Target, the HTH-type transcriptional activator HxlR from Eubacteriales: MNDERKDKSINTHLQYLLKVIGGKWKLPILCILTKKEVVRFNELKRELNGITNMSLSNCLQELEQYKIVKRIQYLEMPPRVEYSLTENSKKLIPSLKGLSDWAKEQIEIDDED

Starting nanobody: QVKLEESGGGSVQTGGSLRLTCAASGRTSSIIIMGWFRQAPGKEREFVSGITSSGSRTGYADSVKGRFTISRDNAKNTVDLQMNSLKPEDTAIYYCAALVLGYDDSPPGEQTYWGQGTQVTVSS

Folding the sequences together gives this model.
């Protein structure tokens, strides 16, 4: 019984995780933000080969809506918008680095064949 | 993809008032910030005032606070700058600016557009 409740709780958490950071682009966006801390829209677009303006805008809007990314509008010189991780989402940084490191090793294993 | 036209400039005496209007045309739904900048002879262009497209935030340079008011009309796609208690130091070319986040792949994502400017002259 306790093991079933733990399993359902873990599945619920993973379903939430997939809801808020799942998909093709959101993890790559978050990884860039762990490295650069603050980015502009056009900078993200250049680093995410193949993403469209619409897809990037939608991803950032969803990440902002779920409070994973914050968007700061500056009215002054120069007027601009900046994106960064929220304070609570900075807790993801070690996990994102771990996933990236695992993927790098897995790619090397696949290429050795 | 966005065009900006300023109007309302002219000459006025110290203590007078003027109202500048910036009209936006083109893909105006992509505008997220509009504002006013000015450039006096021999000086660099400086921020005057700005407003978000939602209207939720406005900003002013310290030199104009309490004298200038920015407002917007989304139905007309215009932003106005009401300038009261004008001083000779306010003499400059006033430029409208719009920050755009575009959704189409043809235009760039984030881009700033500028108007051609309107002259404001405040005499002693």

The site on HxlR combined a helical part, including Phe41, Asn42 and Asn53, with strands and a loop running from Arg71 to Val81. The nanobody's CDR3 lay against the helices and reached the strands, while CDR1, CDR2 and the framework met the strand and loop region. Residues were numbered sequentially along each chain, not by an antibody scheme, and every edit was to the binder. All structures and changes in binding came from prediction, and none was measured.

The first step changed Gly50 to Met in CDR2 and Gly109 to Gln in CDR3. Gly50 had grazed target Leu75, and Gly109 target Phe41, Asn42 and Asn53. The variant was a far poorer predicted binder than the starting design, which remained the baseline. It could not be placed reliably on the target, perhaps because one or both positions lacked room for a long side chain.

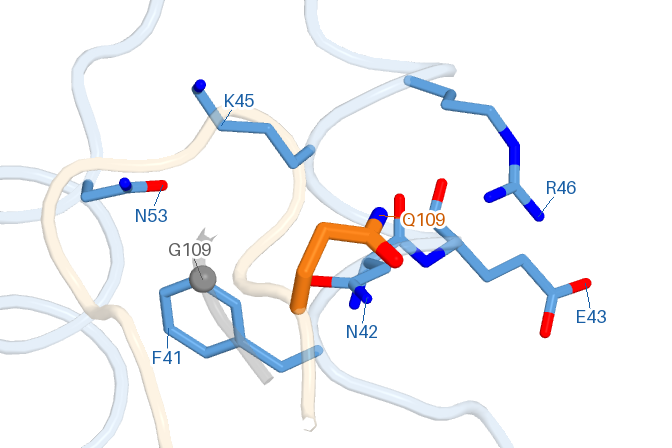
Gly109 to Gln overlaid on the baseline pose near target Phe41, Asn42 and Asn53, with the old side chain gray, the new one orange and target residues blue. In every panel, a dashed line is a polar contact in that particular model; the description keeps to bonds found in a majority of the models.

Step 2 changed Ile32 to Arg in CDR1 and Pro108 to Thr in CDR3. The isoleucine had rested on target Val81, and the proline had brushed target Asn53. This gave a poorer predicted binder. Arg32 lay close to target Arg71, suggesting charge repulsion, while Thr108 made only faint contacts.

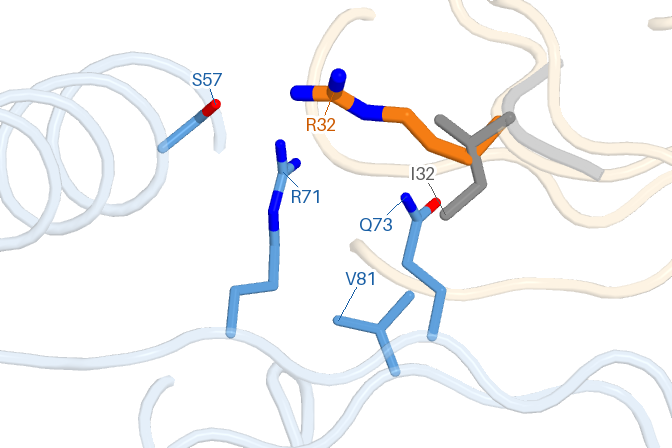
Ile32 to Arg, with target Arg71, Gln73 and Val81.

Step 3 paired Gly59 to Tyr, at the edge of target Leu75, with Asp105 to Tyr. The aspartate had contacted target Thr52 and hydrogen-bonded to the backbone of target Asn53. The result was a much poorer predicted binder. No dependable complex emerged, so crowding by either ring was only a possible cause.

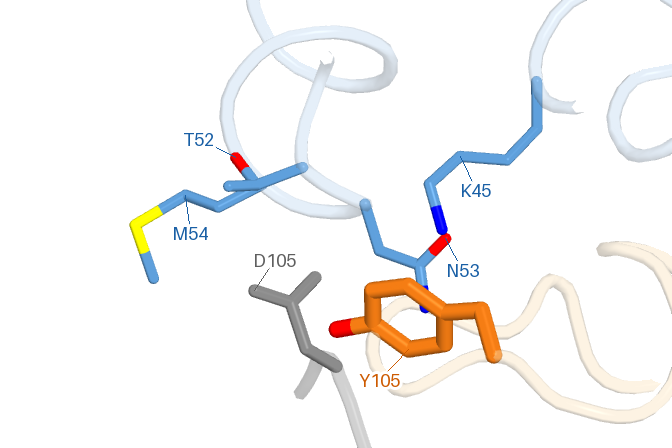
Asp105 to Tyr overlaid on the baseline pose, with target Lys45, Thr52 and Asn53.

In step 4, Gly109 to Asn, facing the target helices, accompanied Thr112 to Phe, where the threonine had just reached target Pro79. Together they made a far poorer predicted binder. Its placement was uncertain, leaving no contacts to explain the loss.

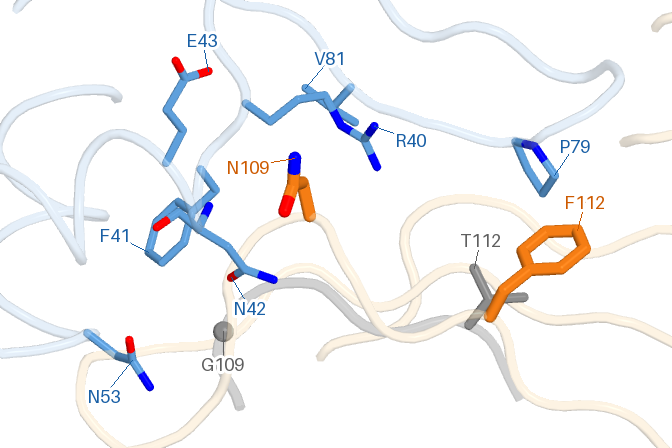
Gly109 to Asn and Thr112 to Phe overlaid on the baseline pose, with target Phe41, Asn42 and Pro79.

Step 5 changed Leu99 to Trp and Glu110 to Tyr in CDR3. Leu99 had lain against target Pro79 and Arg80. Glu110 had formed a salt bridge with target Arg40 and hydrogen bonds with target Asn42 and Val81. A far poorer predicted binder resulted, with no reliable pose. Loss of the charge pair was a plausible cause, as was the added bulk.

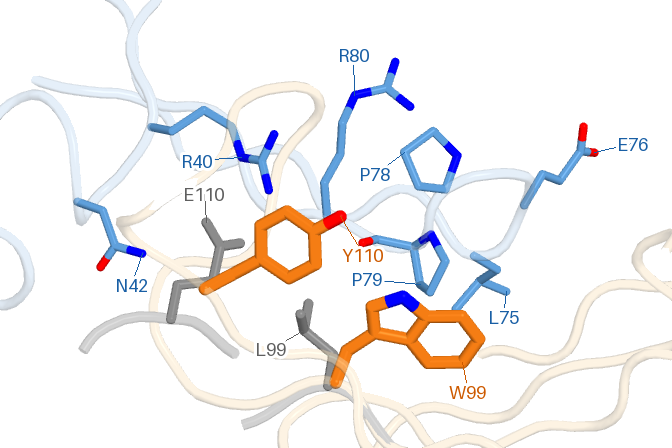
Leu99 to Trp and Glu110 to Tyr overlaid on the baseline pose, with target Arg40, Pro79 and Arg80.

Step 6 edited CDR2, with Gly50 to Asn beside target Leu75 and Arg57 to Asn. The arginine had hydrogen-bonded to the backbone of target Gln73. This variant was a much poorer predicted binder and had no well-defined position. Asparagine may have been too short to keep that bond, or too large to replace the glycine.

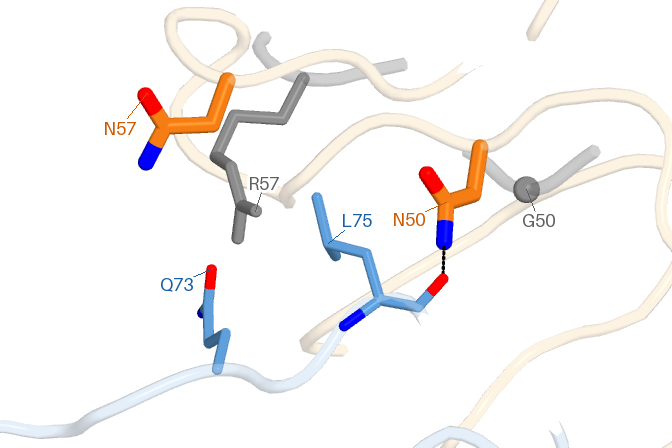
Arg57 to Asn and Gly50 to Asn, with target Gln73 and Leu75.

Step 7 combined Ile33 to Val, at a CDR1 contact with target Leu75, and Gly109 to Ile, near target Asn42. The pair produced a far poorer predicted binder, again without a trustworthy pose. Because the valine edit was conservative, the branched side chain at position 109 seemed the likelier cause.

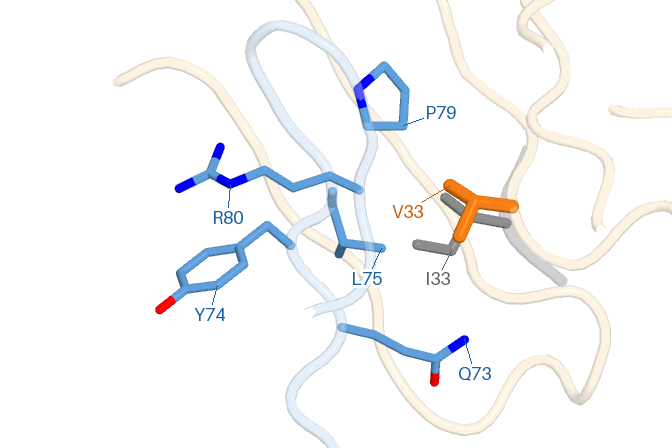
Ile33 to Val, with target Gln73, Leu75 and Pro79.

Step 8 changed Ile51 to Leu and Pro108 to Asp, residues in slight contact with target Leu75 and Asn53, respectively. The variant was a better predicted binder and became the baseline. Asp108 settled against target Asn42, while Leu51 stayed peripheral. Binder Ile33 gained contacts with target Gln73 and Pro79, and binder Arg45 with target Met77, although binder Asp105 lost its contacts. An acidic side chain may have suited the polar, basic surface around target Asn42 and Arg46, but neither edit was tested alone.

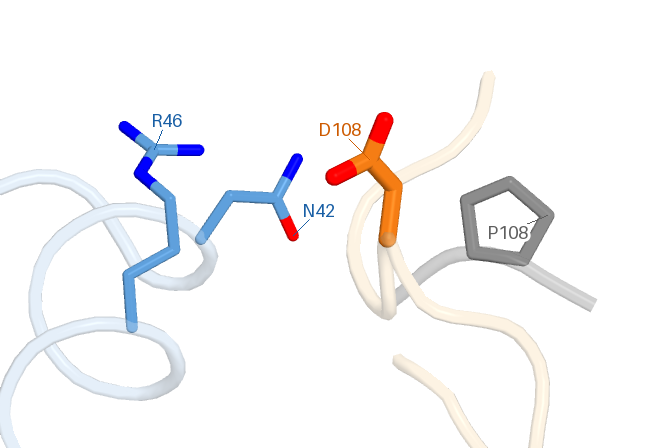
Pro108 to Asp, with target Asn42 and Arg46.

Step 9 introduced Ile32 to Asn, at the contact with target Val81, and Ser106 to Asn, where the binder backbone bonded to target Asn53. It yielded a comparable predicted binder, and the baseline was kept. Asn32 hydrogen-bonded to target Gln73, possibly offsetting the lost hydrophobic contact. Asn106 retained the backbone bond, which required no particular side chain.

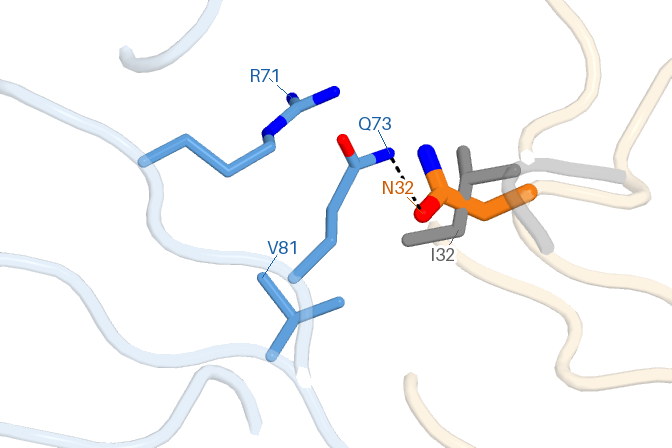
Ile32 to Asn, with target Arg71, Gln73 and Val81.

Step 10 changed Ile33 to Gly and Gly102 to Asn. Ile33 had pressed against target Gln73, Leu75 and Pro79, whereas Gly102 had skimmed the target helices. This was a better predicted binder, and both edits were carried forward. Neither new residue made much contact, but binder Ile32 traded target Val81 for packing and a backbone hydrogen bond with target Gln73, and binder Arg57 reached target Leu75. Binder Arg45 and Thr112 lost packing against the target loop. Removing the isoleucine may have let CDR1 and CDR2 sit more favorably on the strand.

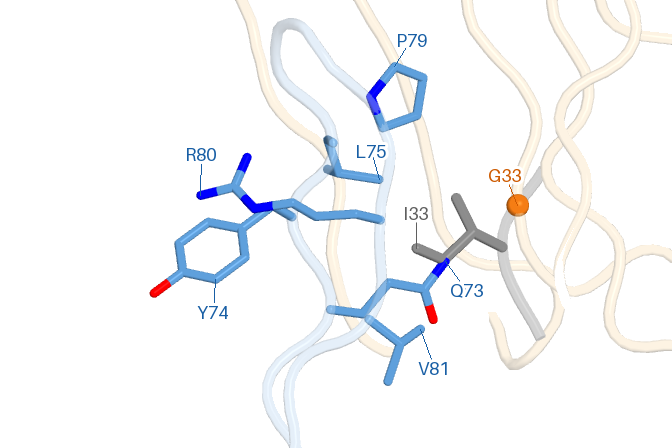
Ile33 to Gly, with target Gln73, Leu75 and Pro79.

In step 11, Gly109 to Ala came with Thr112 to Asp. The glycine backbone by then bonded to target Asn42, and the threonine lightly touched target Pro79. The outcome was a poorer predicted binder. Ala109 kept the bond and met target Phe41 and Asn53, and Asp112 stayed marginal. However, binder Ser106 and Pro107 lost backbone bonds to target Lys45, and binder Asp108 no longer rested on target Asn42. Even a methyl group may have displaced this stretch of CDR3.

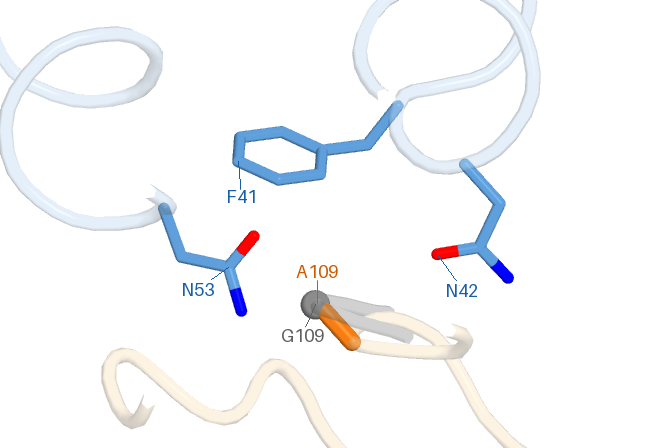
Gly109 to Ala, with target Phe41, Asn42 and Asn53.

Step 12 changed Gly33 to Asn, near target Gln73, and Gly109 to Tyr, at the bond to target Asn42. These edits gave a far poorer predicted binder. Asn33 contacted target Leu75, and Tyr109 target Phe41 and Asn53, but binder Leu101, Pro107 and Asp108 lost their hold on target Phe41, Lys45 and Asn42, respectively. The ring appeared to gain its contacts at its neighbors' expense.

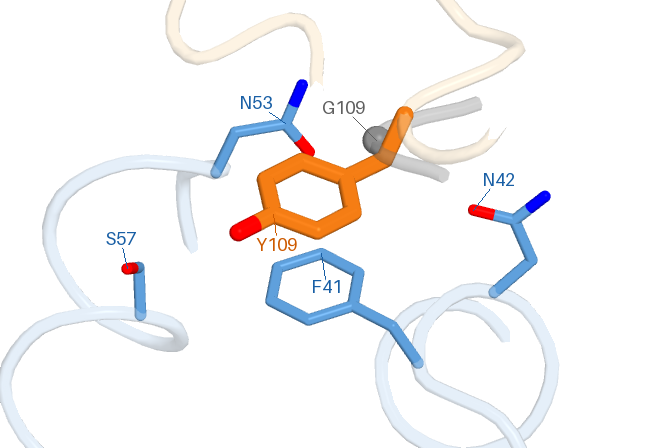
Gly109 to Tyr, with target Phe41, Asn42, Asn53 and Ser57.

Step 13 changed Tyr103 to Leu and Thr112 to Leu. The tyrosine had leaned on target Ser57, and the threonine had scarcely reached target Pro79. A better predicted binder emerged and replaced the baseline. Leu103 lay against target Met54 and Leu112 against target Pro79. The backbone of binder Asn102 gained a bond to target Asn53, while binder Ile32 lost its packing on target Gln73. Each leucine had found a nonpolar partner, so either could have contributed.

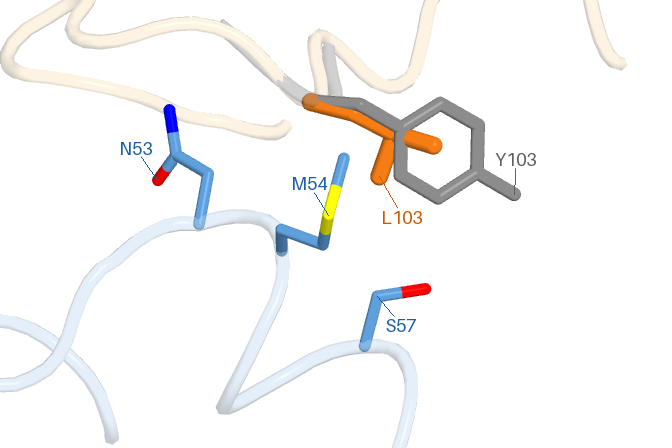
Tyr103 to Leu, with target Asn53, Met54 and Ser57.

Step 14 made the CDR2 edits Thr52 to Ser and Gly59 to Leu. Both old residues had bordered target Leu75, and Thr52 also target Gln73. The variant was a poorer predicted binder. Ser52 remained peripheral and Leu59 added packing against target Leu75 and Glu76, so the contacts did not explain the decline.

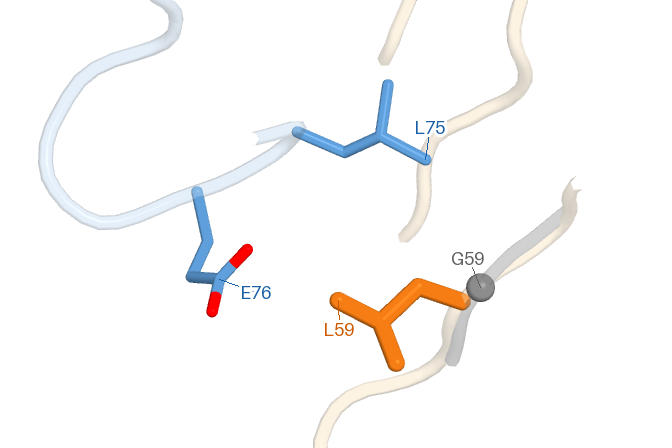
Gly59 to Leu, with target Leu75 and Glu76.

Step 15 joined Gly33 to Thr, near target Gln73, with Asp108 to Ser, at the contact with target Asn42. It too gave a poorer predicted binder. Thr33 met target Leu75 and binder Arg45 regained target Met77, but Ser108 only grazed target Asn42 and Asn53. Renewed bulk at position 33, loss of the aspartate, or both could have been responsible.

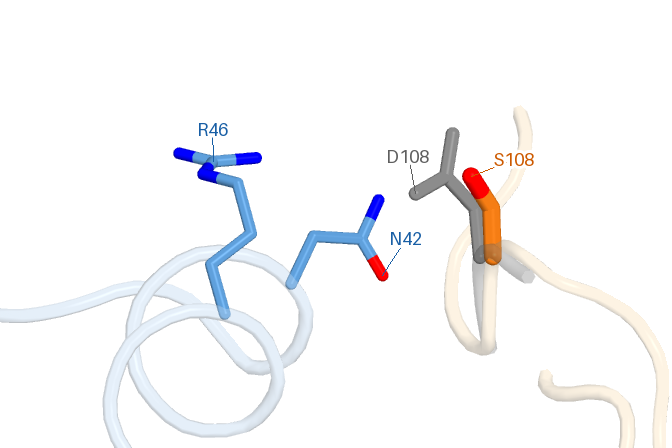
Asp108 to Ser, with target Asn42 and Arg46.

Step 16 changed Arg57 to Tyr and Asn102 to Gln. Arg57 had bonded to the target Gln73 backbone and lain on target Leu75, while the Asn102 backbone had bonded to target Asn53. The result was a much poorer predicted binder. Gln102 kept its bond, but Tyr57 kept only the packing, and binder Trp114 lost contact with target Met77. The missing hydrogen bond to the strand probably contributed.

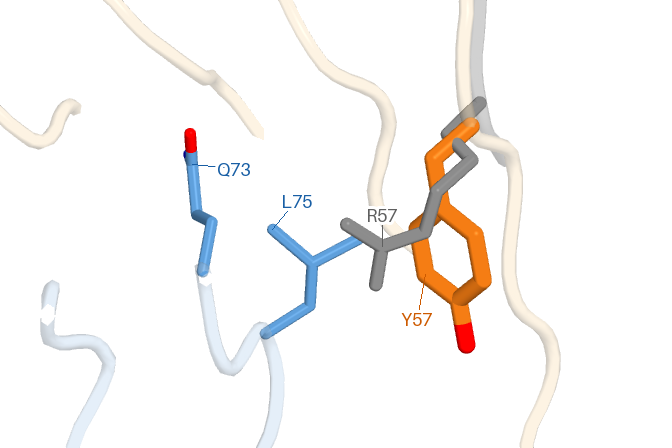
Arg57 to Tyr, with target Gln73 and Leu75.

Step 17 changed Ile32 to Val, whose backbone had bonded to target Gln73, and Glu110 to Asp, at the links to target Arg40, Asn42 and Val81. This made a far poorer predicted binder that could not be positioned with confidence. Aspartate preserved the charge but may have lacked the reach, although an effect of the valine could not be excluded.

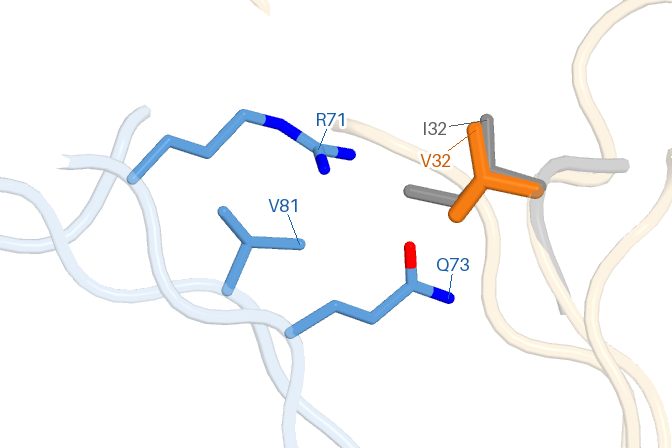
Ile32 to Val overlaid on the baseline pose, with target Arg71, Gln73 and Val81.

The best design was the baseline from step 13, a far better predicted binder than the start, with a confidently modelled interface. It carried Ile33 to Gly, Ile51 to Leu, Gly102 to Asn, Tyr103 to Leu, Pro108 to Asp and Thr112 to Leu.

Final nanobody: QVKLEESGGGSVQTGGSLRLTCAASGRTSSIIGMGWFRQAPGKEREFVSGLTSSGSRTGYADSVKGRFTISRDNAKNTVDLQMNSLKPEDTAIYYCAALVLNLDDSPDGEQLYWGQGTQVTVSS

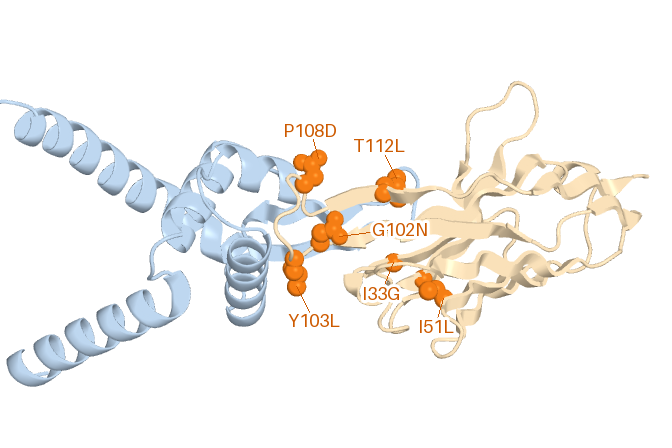
The final complex, with the target pale blue, the binder pale orange and side chains differing from the start as orange spheres.

Overall, the predictions favored a CDR3 held to target Asn42, Lys45 and Asn53 by backbone hydrogen bonds, with glycine at binder position 109, aspartate at 108 and glutamate at 110 to pair with target Arg40. Leucines at binder positions 99, 101, 103 and 112 covered the nonpolar target residues Pro79, Phe41 and Met54, while framework Phe37, Phe47 and Trp114 enclosed the target loop. Along the strand, the favored arrangement had glycine at binder position 33, with Arg57 and the backbone of residue 32 bonding to target Gln73.

The predictions disfavored designs that replaced binder Gly50, Gly59, Gly109, Arg57 or Glu110, or that put a positive charge beside target Arg71. Because edits always came in pairs, these preferences remained inferences. They suggested that added packing helped predicted binding only where it left the existing hydrogen bonds of the CDR3 backbone in place.